The surface that our binder covered was a short strand and its adjoining loops, flanked by helices, on a DUF6323 family protein from Oscillospiraceae.

This was the target sequence: MEIQRTDLFRQAETVRTLEECNSRTAAFGLTLTEEEMAALAEGRERALADTGRVEFGNGILPALIDTLCDSPYLQQSDWAETLLAAQEIFYRWKGEAGDLVPDRALLAFLRRGFDGARGAMAYLEGFSLGELRERMEDETWNPEK

And this was the starting minibinder, 65 residues long: SEEFLEYFIEFKEKLKEKLEERGSRFLSKKEVIEIYAKVRGEDLSKEEVEKEIDIVIFPASFIIP

Here is the predicted structure of the unmutated complex.
Amino acid sequence: MEIQRTDLFRQAETVRTLEECNSRTAAFGLTLTEEEMAALAEGRERALADTGRVEFGNGILPALIDTLCDSPYLQQSDWAETLLAAQEIFYRWKGEAGDLVPDRALLAFLRRGFDGARGAMAYLEGFSLGELRERMEDETWNPEK
Amino acid sequence: SEEFLEYFIEFKEKLKEKLEERGSRFLSKKEVIEIYAKVRGEDLSKEEVEKEIDIVIFPASFIIP
Repeated sequence: MEIQRTDLFRQAETVRTLEECNSRTAAFGLTLTEEEMAALAEGRERALADTGRVEFGNGILPALIDTLCDSPYLQQSDWAETLLAAQEIFYRWKGEAGDLVPDRALLAFLRRGFDGARGAMAYLEGFSLGELRERMEDETWNPEK
Repeated sequence: SEEFLEYFIEFKEKLKEKLEERGSRFLSKKEVIEIYAKVRGEDLSKEEVEKEIDIVIFPASFIIP
């Protein structure tokens, strides 16, 4: 497990992007510390190394943040932990879905599952995308793809 | 100004087009290699493309928004 110079550069750019996200999420009472941003950037690079996929631009983290930040089931004390878990779940689901599902549909599905679990991200961690989709196809859960 | 720059610009444009078509910020590494191979045409074997791709993936992945 070696971190290449390009991974370190991307990690720094991810942190810069997350600093910009703080200016938007502060309106919801949600901010990340530098340590938390570094943890998210490191998690992104590790997930990419495991996926066999190339992620372009600023990646999915800003979209995850924007997708989750207005949920009624979030508070400051849970924000970074929720994002770390959501990031890991998203990359796993992206691997499972392959090229069949656009990112916006996966993000919407993640938010719907998060709110449906009332913010219990650990519940979502226990399921594959297919398993969770089956549960969400009952009358209370039917996310668009 | 150089031939590599022309190849890289075409590669970047094809990647952007594919990402927009897919609605995604991700492509499989296989897809990225296939796109680059098309840009290089018959100049490089598949193995040569796969070796070269590690050099070009980072600038392409970083620059595309």

Every structure here was predicted, and every change in binding was computed rather than measured.

At the start, binder residues R25, L27 and K29 made backbone hydrogen bonds with the target's F56, V54 and G52. The binder's L15, L19, L27 and I64 gathered around target F56, while its third helix reached target F9 and R10.

The first candidate, S24V/K29E, was predicted to bind far worse than the starting design. In the binder's loop, S24 had hydrogen-bonded to target K94 and D103, which a valine side chain cannot do. K29, in the second helix, had bonded through its backbone. The lost hydroxyl was a plausible cause, but no reliable pose emerged, and the charge reversal may also have mattered.

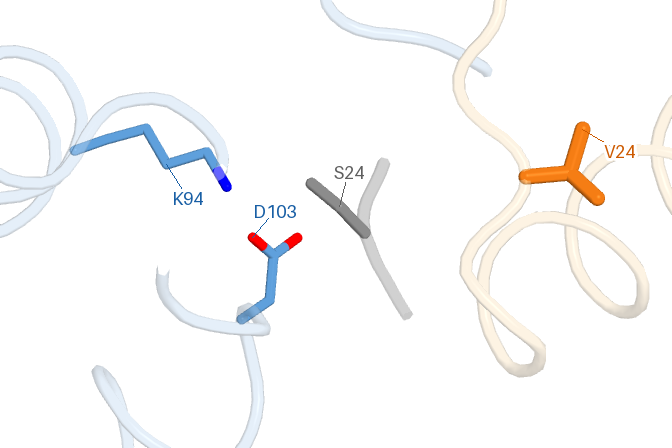
S24V laid onto the earlier pose near target K94 and D103, with the old side chain gray, the new one orange and target residues blue. These views use one predicted model apiece and draw its polar contacts as dashes; the text goes by what most predictions agree on, which may be fewer bonds.

Compared with the running best, still the starting design, R22W/F26Y showed a loss of predicted affinity. Binder F26, on the short strand, had nestled among target residues including F90, Y91 and K94, while R22 had grazed target D99 and P102. Now the binder sat differently, with W22 against target T6 and R10, and Y26 against target R10, R44, E55 and G57. That rearrangement obscured each mutation's share.

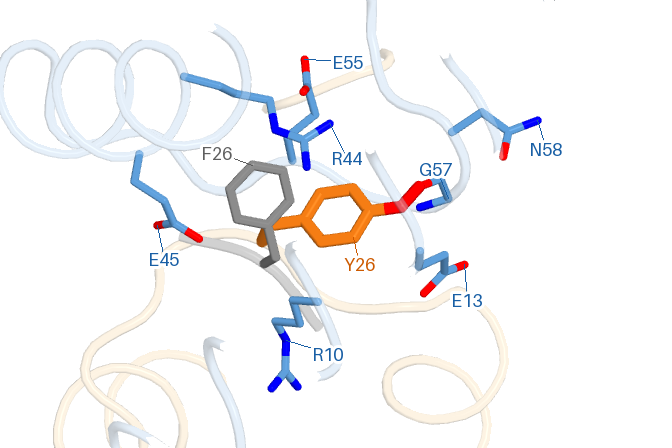
F26Y, with the old binder laid onto the new pose, near target R10, R44, E55 and G57.

R25E/S61A left the modelled hold on the target far looser. Binder R25 had made a backbone hydrogen bond with target D103, and S61, in the third helix, had hydrogen-bonded to target R10. The candidate could not be placed reliably, so we could only infer a cost from putting an acid near an aspartate, removing a hydroxyl, or both.

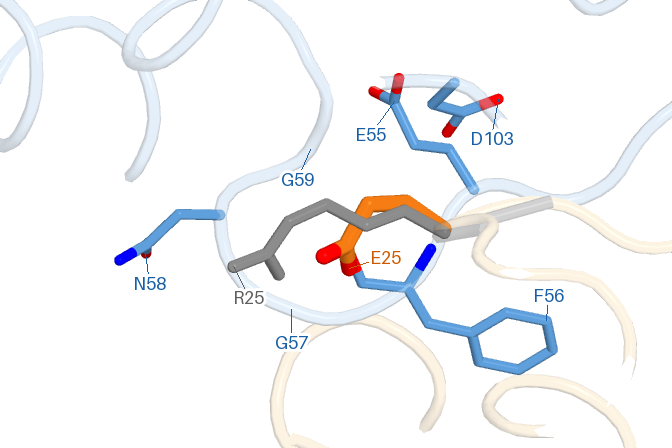
R25E beside target F56, G59 and D103.

Computed affinity after S24E/R25Q stood far below that of the running best. Both binder loop residues had contacted target D103, and the new complex had no trustworthy pose. The pair added a negative charge and removed a positive one, which probably suited that acidic neighbor poorly.

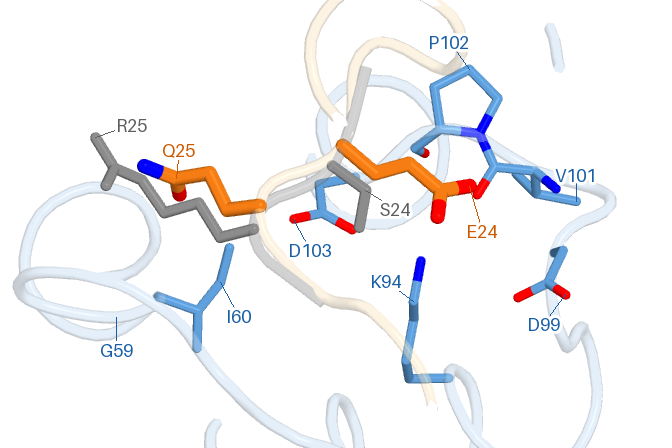
S24E/R25Q laid onto the earlier pose, near target G59, K94 and D103.

L19F/R22N, placed in the running best, shifted predicted binding very unfavorably. In the binder's first helix, L19 had rested against target F56, whereas R22 had scarcely reached the target. A bulkier ring might have crowded the cluster around target F56, but without a dependable pose that remained a guess.

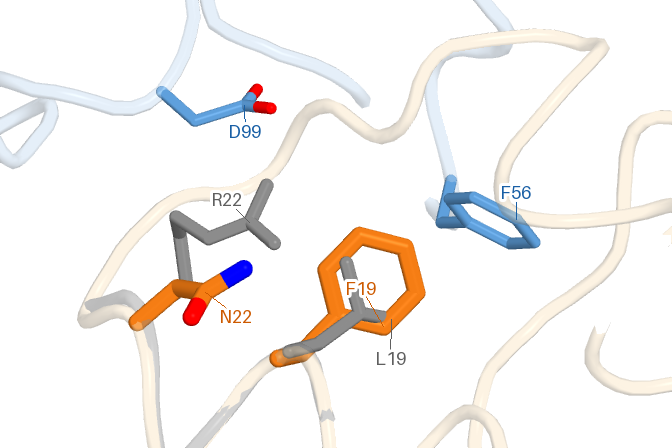
L19F/R22N laid onto the earlier pose, near target F56 and D99.

L19A/R25N made the binder a worse partner in the prediction. Its A19 no longer reached target F56, although N25 kept the backbone bond to that residue. Farther away, binder I57 and F58 lost their packing against target V54 and R10, respectively. Trimming the leucine plausibly loosened the hydrophobic cluster, though the arginine's charge disappeared too.

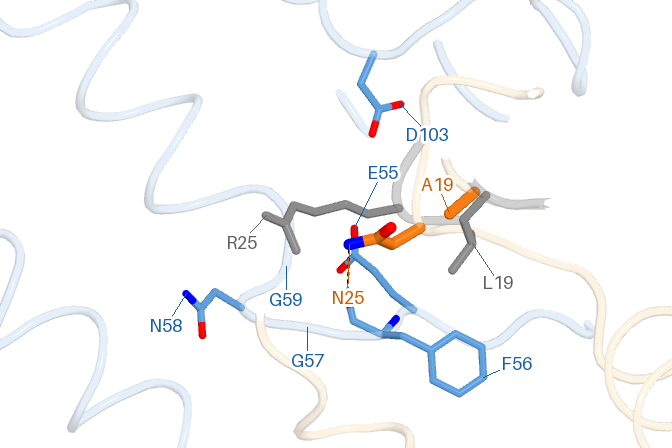
L19A/R25N around target F56, G59 and D103.

Against the running best, R22K/S61M showed essentially no change in computed affinity. Binder K22 formed a salt bridge with target D99. M61 gave up serine's hydrogen bond to target R10 and added packing against target V54, while binder I64 lost its backbone bond to target G57. Gains and losses may have cancelled, and the starting design stayed.

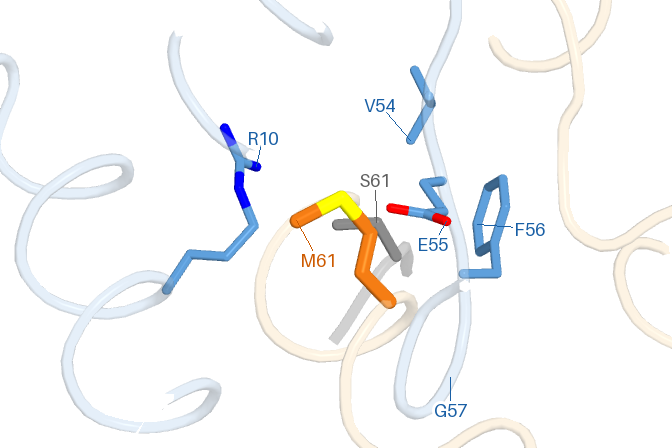
S61M among target R10, V54, F56 and G57.

F26Q/I64A left the predicted grip much weaker. Binder F26 had lain against the target's aromatic F90 and Y91, and I64, near the binder's tail, against target F56. Both mutations removed hydrophobic surface, but with no convincing pose we could not tell which mattered.

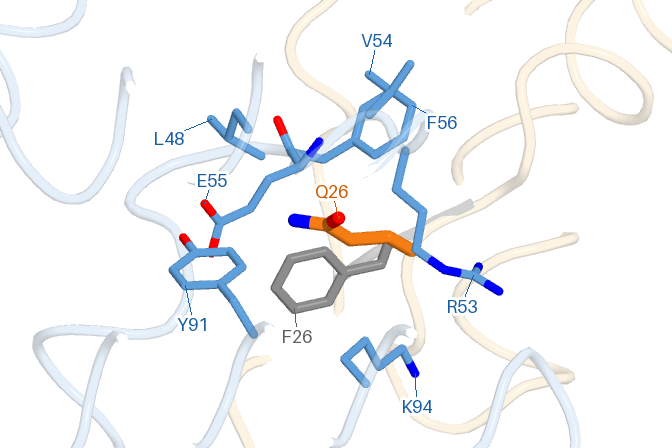
F26Q laid onto the earlier pose, near target R53, E55, Y91 and K94.

Predicted affinity after S28R/F62I stood above that of the running best, and both mutations were carried forward. On the binder's strand, R28 only brushed target G52 and R53, as serine had, and now also target D99. In the third helix, I62 kept phenylalanine's contact with target F9 but not with E13. Attraction to the aspartate may have helped, though these contacts hardly explained the gain.

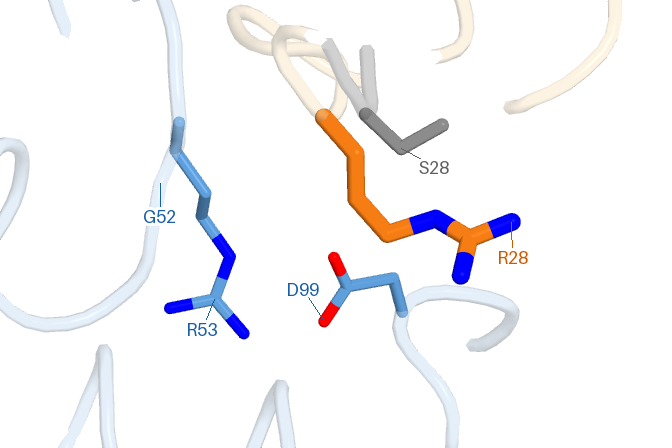
S28R near target G52, R53 and D99.

R25K/F58E, introduced into this new running best, left modelled binding about where it was and was not kept. Binder K25 preserved the positive charge and the backbone bonds to target F56 and D103, though not arginine's salt bridge to the latter. E58 gave up packing on target T6, F9 and R10 and sat near the target's acidic D7. Contacts gained by binder S24 and F26 perhaps compensated.

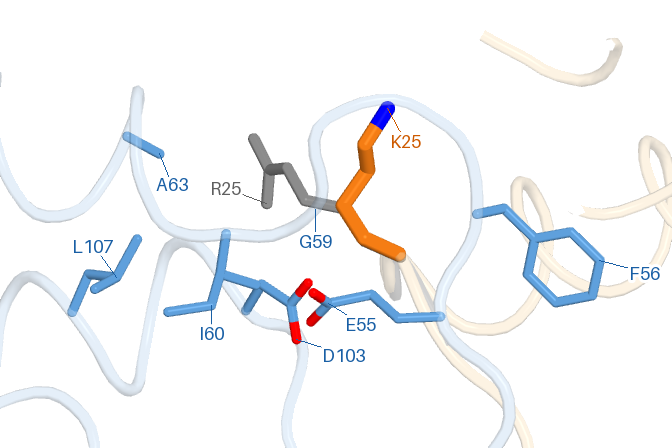
R25K beside target F56, G59, I60 and D103.

S61E/I63L was predicted to make the binder bind better, and it became the running best. Binder E61 retained the backbone bond to target G57 while adding a salt bridge with target R10 and packing against V54. Binder position 63 made no lasting contact before or after. Glutamate's charge and reach therefore offered the likelier explanation, although it was never tested alone.

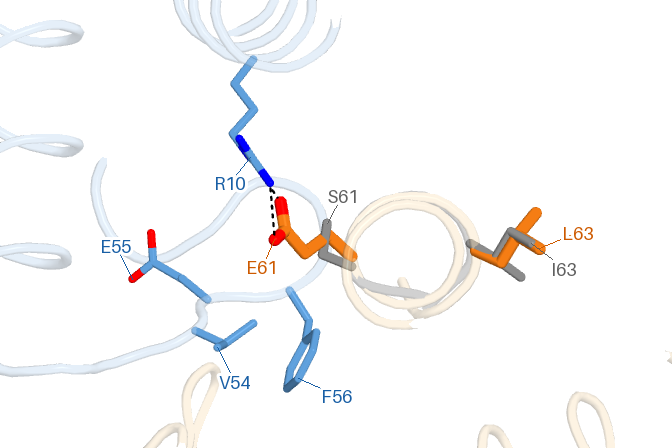
S61E/I63L with target R10, V54, E55 and F56.

Relative to that design, the binder carrying F26Y/E61D showed a large loss of predicted affinity. Its Y26 hydrogen-bonded to target D99 but no longer touched target F90. Its D61, one carbon shorter than glutamate, lost both the bridge to target R10 and the contact with V54. Charge without reach may have been insufficient, though tyrosine had also appeared in an earlier loss.

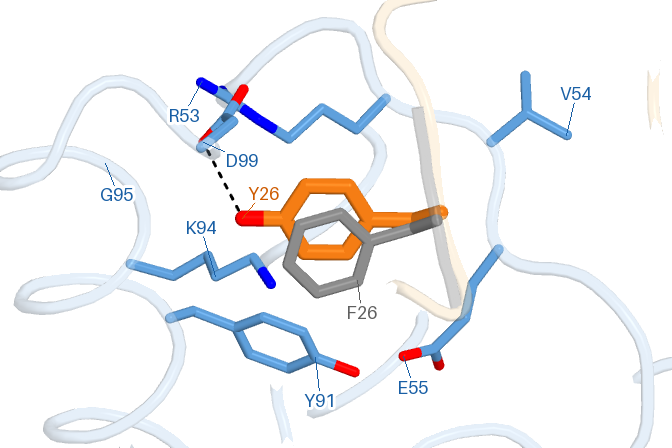
F26Y among target R53, E55, Y91, K94 and D99.

S24D/R25E left the computed hold far looser. Binder D24 gained a salt bridge with target K94 but sat close to the like-charged D103, and E25 lost arginine's bridge to that same aspartate. Binder G23 lost its backbone bond there too. The acidic loop seemed to be repelled by target D103, in keeping with the earlier acids at these positions.

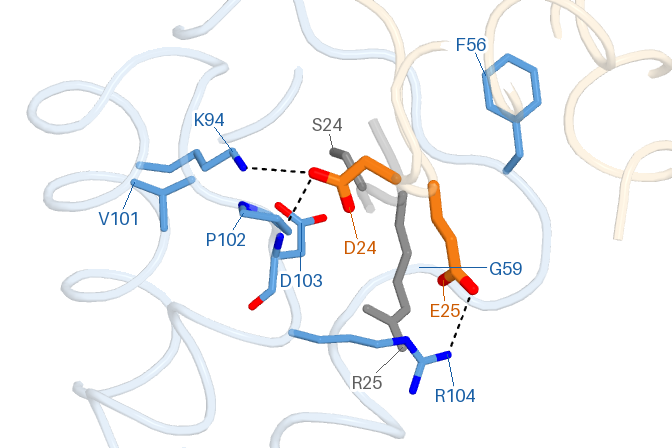
S24D/R25E near target F56, K94, P102 and D103.

Expected affinity after F58K/I64V fell below that of the running best. Binder K58 exchanged the ring's packing against target T6, F9 and R10 for a salt bridge with target D7. V64 kept isoleucine's contacts with target F56 and G57. Lost packing was a possible cause, but the ring had been removed before without a net penalty, so the smaller valine could have contributed.

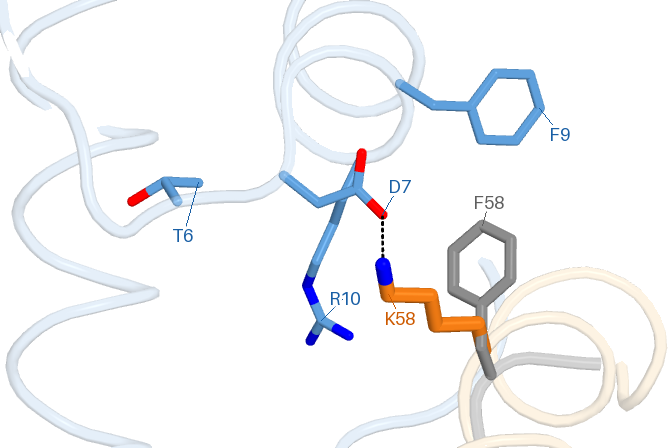
F58K beside target T6, D7, F9 and R10.

G23R/E61R shifted predicted binding unfavorably. In the binder's loop, R23 kept glycine's backbone bond to target D103 and added contact with P102. Binder R61, however, replaced a salt bridge with a positive charge near target R10 and R44, and binder F58 slipped off target R10. Repulsion among the arginines was a reasonable reading.

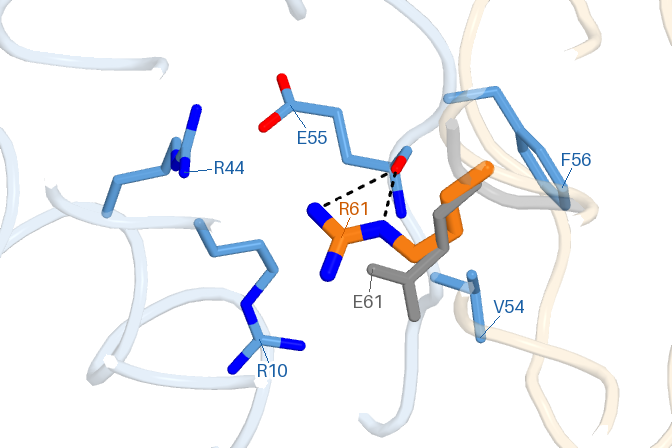
E61R among target R10, R44, V54 and F56.

F26S/R28E made the binder bind better in the model, and both mutations were kept. Binder S26 surrendered the ring's contacts with target F90, Y91 and K94 but hydrogen-bonded to target R53. E28 removed a positive charge from beside that arginine, although it faced target D99 with a like charge where there had been a salt bridge. Meanwhile binder R22 bridged to target D99 and S24 bonded to target K94 and D103, while binder R25 lost its own bridge. The reorganized polar network apparently outweighed the losses, with neither mutation isolated.

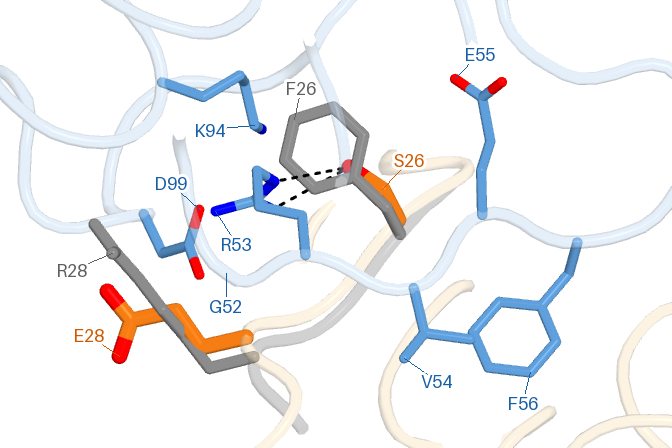
F26S/R28E near target R53, E55, K94 and D99.

In comparison to this running best, L15M/K29L showed a loss of computed affinity. In the binder's first helix, M15 still touched target F56, and in the second, L29 retained lysine's backbone bond to target G52 and its packing against V54. The contacts did not explain the decline.

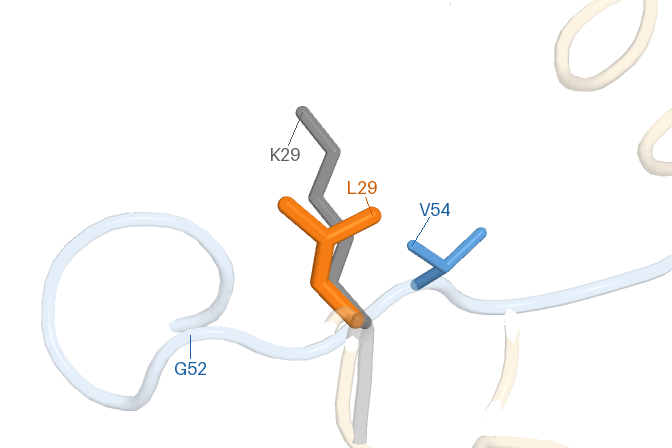
K29L beside target G52 and V54.

The best design overall was thus the one carrying F26S/S28E/S61E/F62I/I63L relative to the start, and it was predicted to bind far better than the original.

This was its sequence: SEEFLEYFIEFKEKLKEKLEERGSRSLEKKEVIEIYAKVRGEDLSKEEVEKEIDIVIFPAEILIP

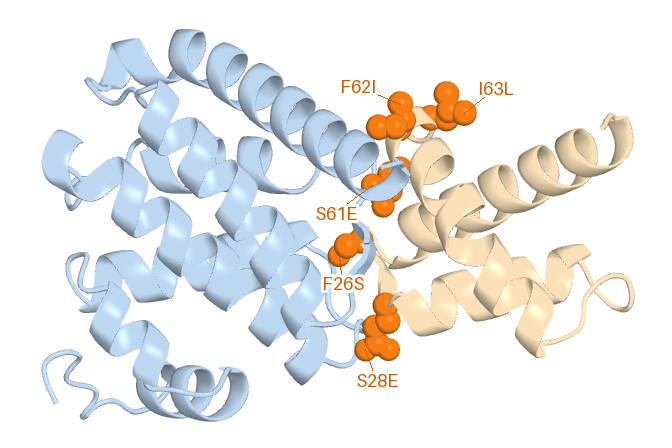
The whole final complex, with the target pale blue, the binder pale orange and side chains that differ from the start as orange spheres.

So what did this target want? The predictions favored a binder whose backbone paired with target F56, V54 and G52 through positions 25, 27 and 29, and with target G57 through positions 61 and 64. Around that frame they favored aliphatic side chains: binder L15, L19, L27 and I64 over target F56, and binder V32 and I57 over target V54. On the target's helix, binder F58 and I62 covered F9, although the ring at 58 was dispensable in one pairing.

At the polar edges, the predictions favored glutamate at binder position 61, long enough to reach target R10, serine at 24 for target K94 and D103, and a positive residue at 25. Serine at binder position 26 with glutamate at 28 suited the region around target R53, whereas candidates with tyrosine or glutamine at 26 fared worse.

Because mutations always came in pairs, each preference remained an inference. With that caution, the predictions argued against acids at binder positions 24 and 25 beside target D103, against arginine or the shorter aspartate at 61, and against either enlarging or trimming the leucine at 19.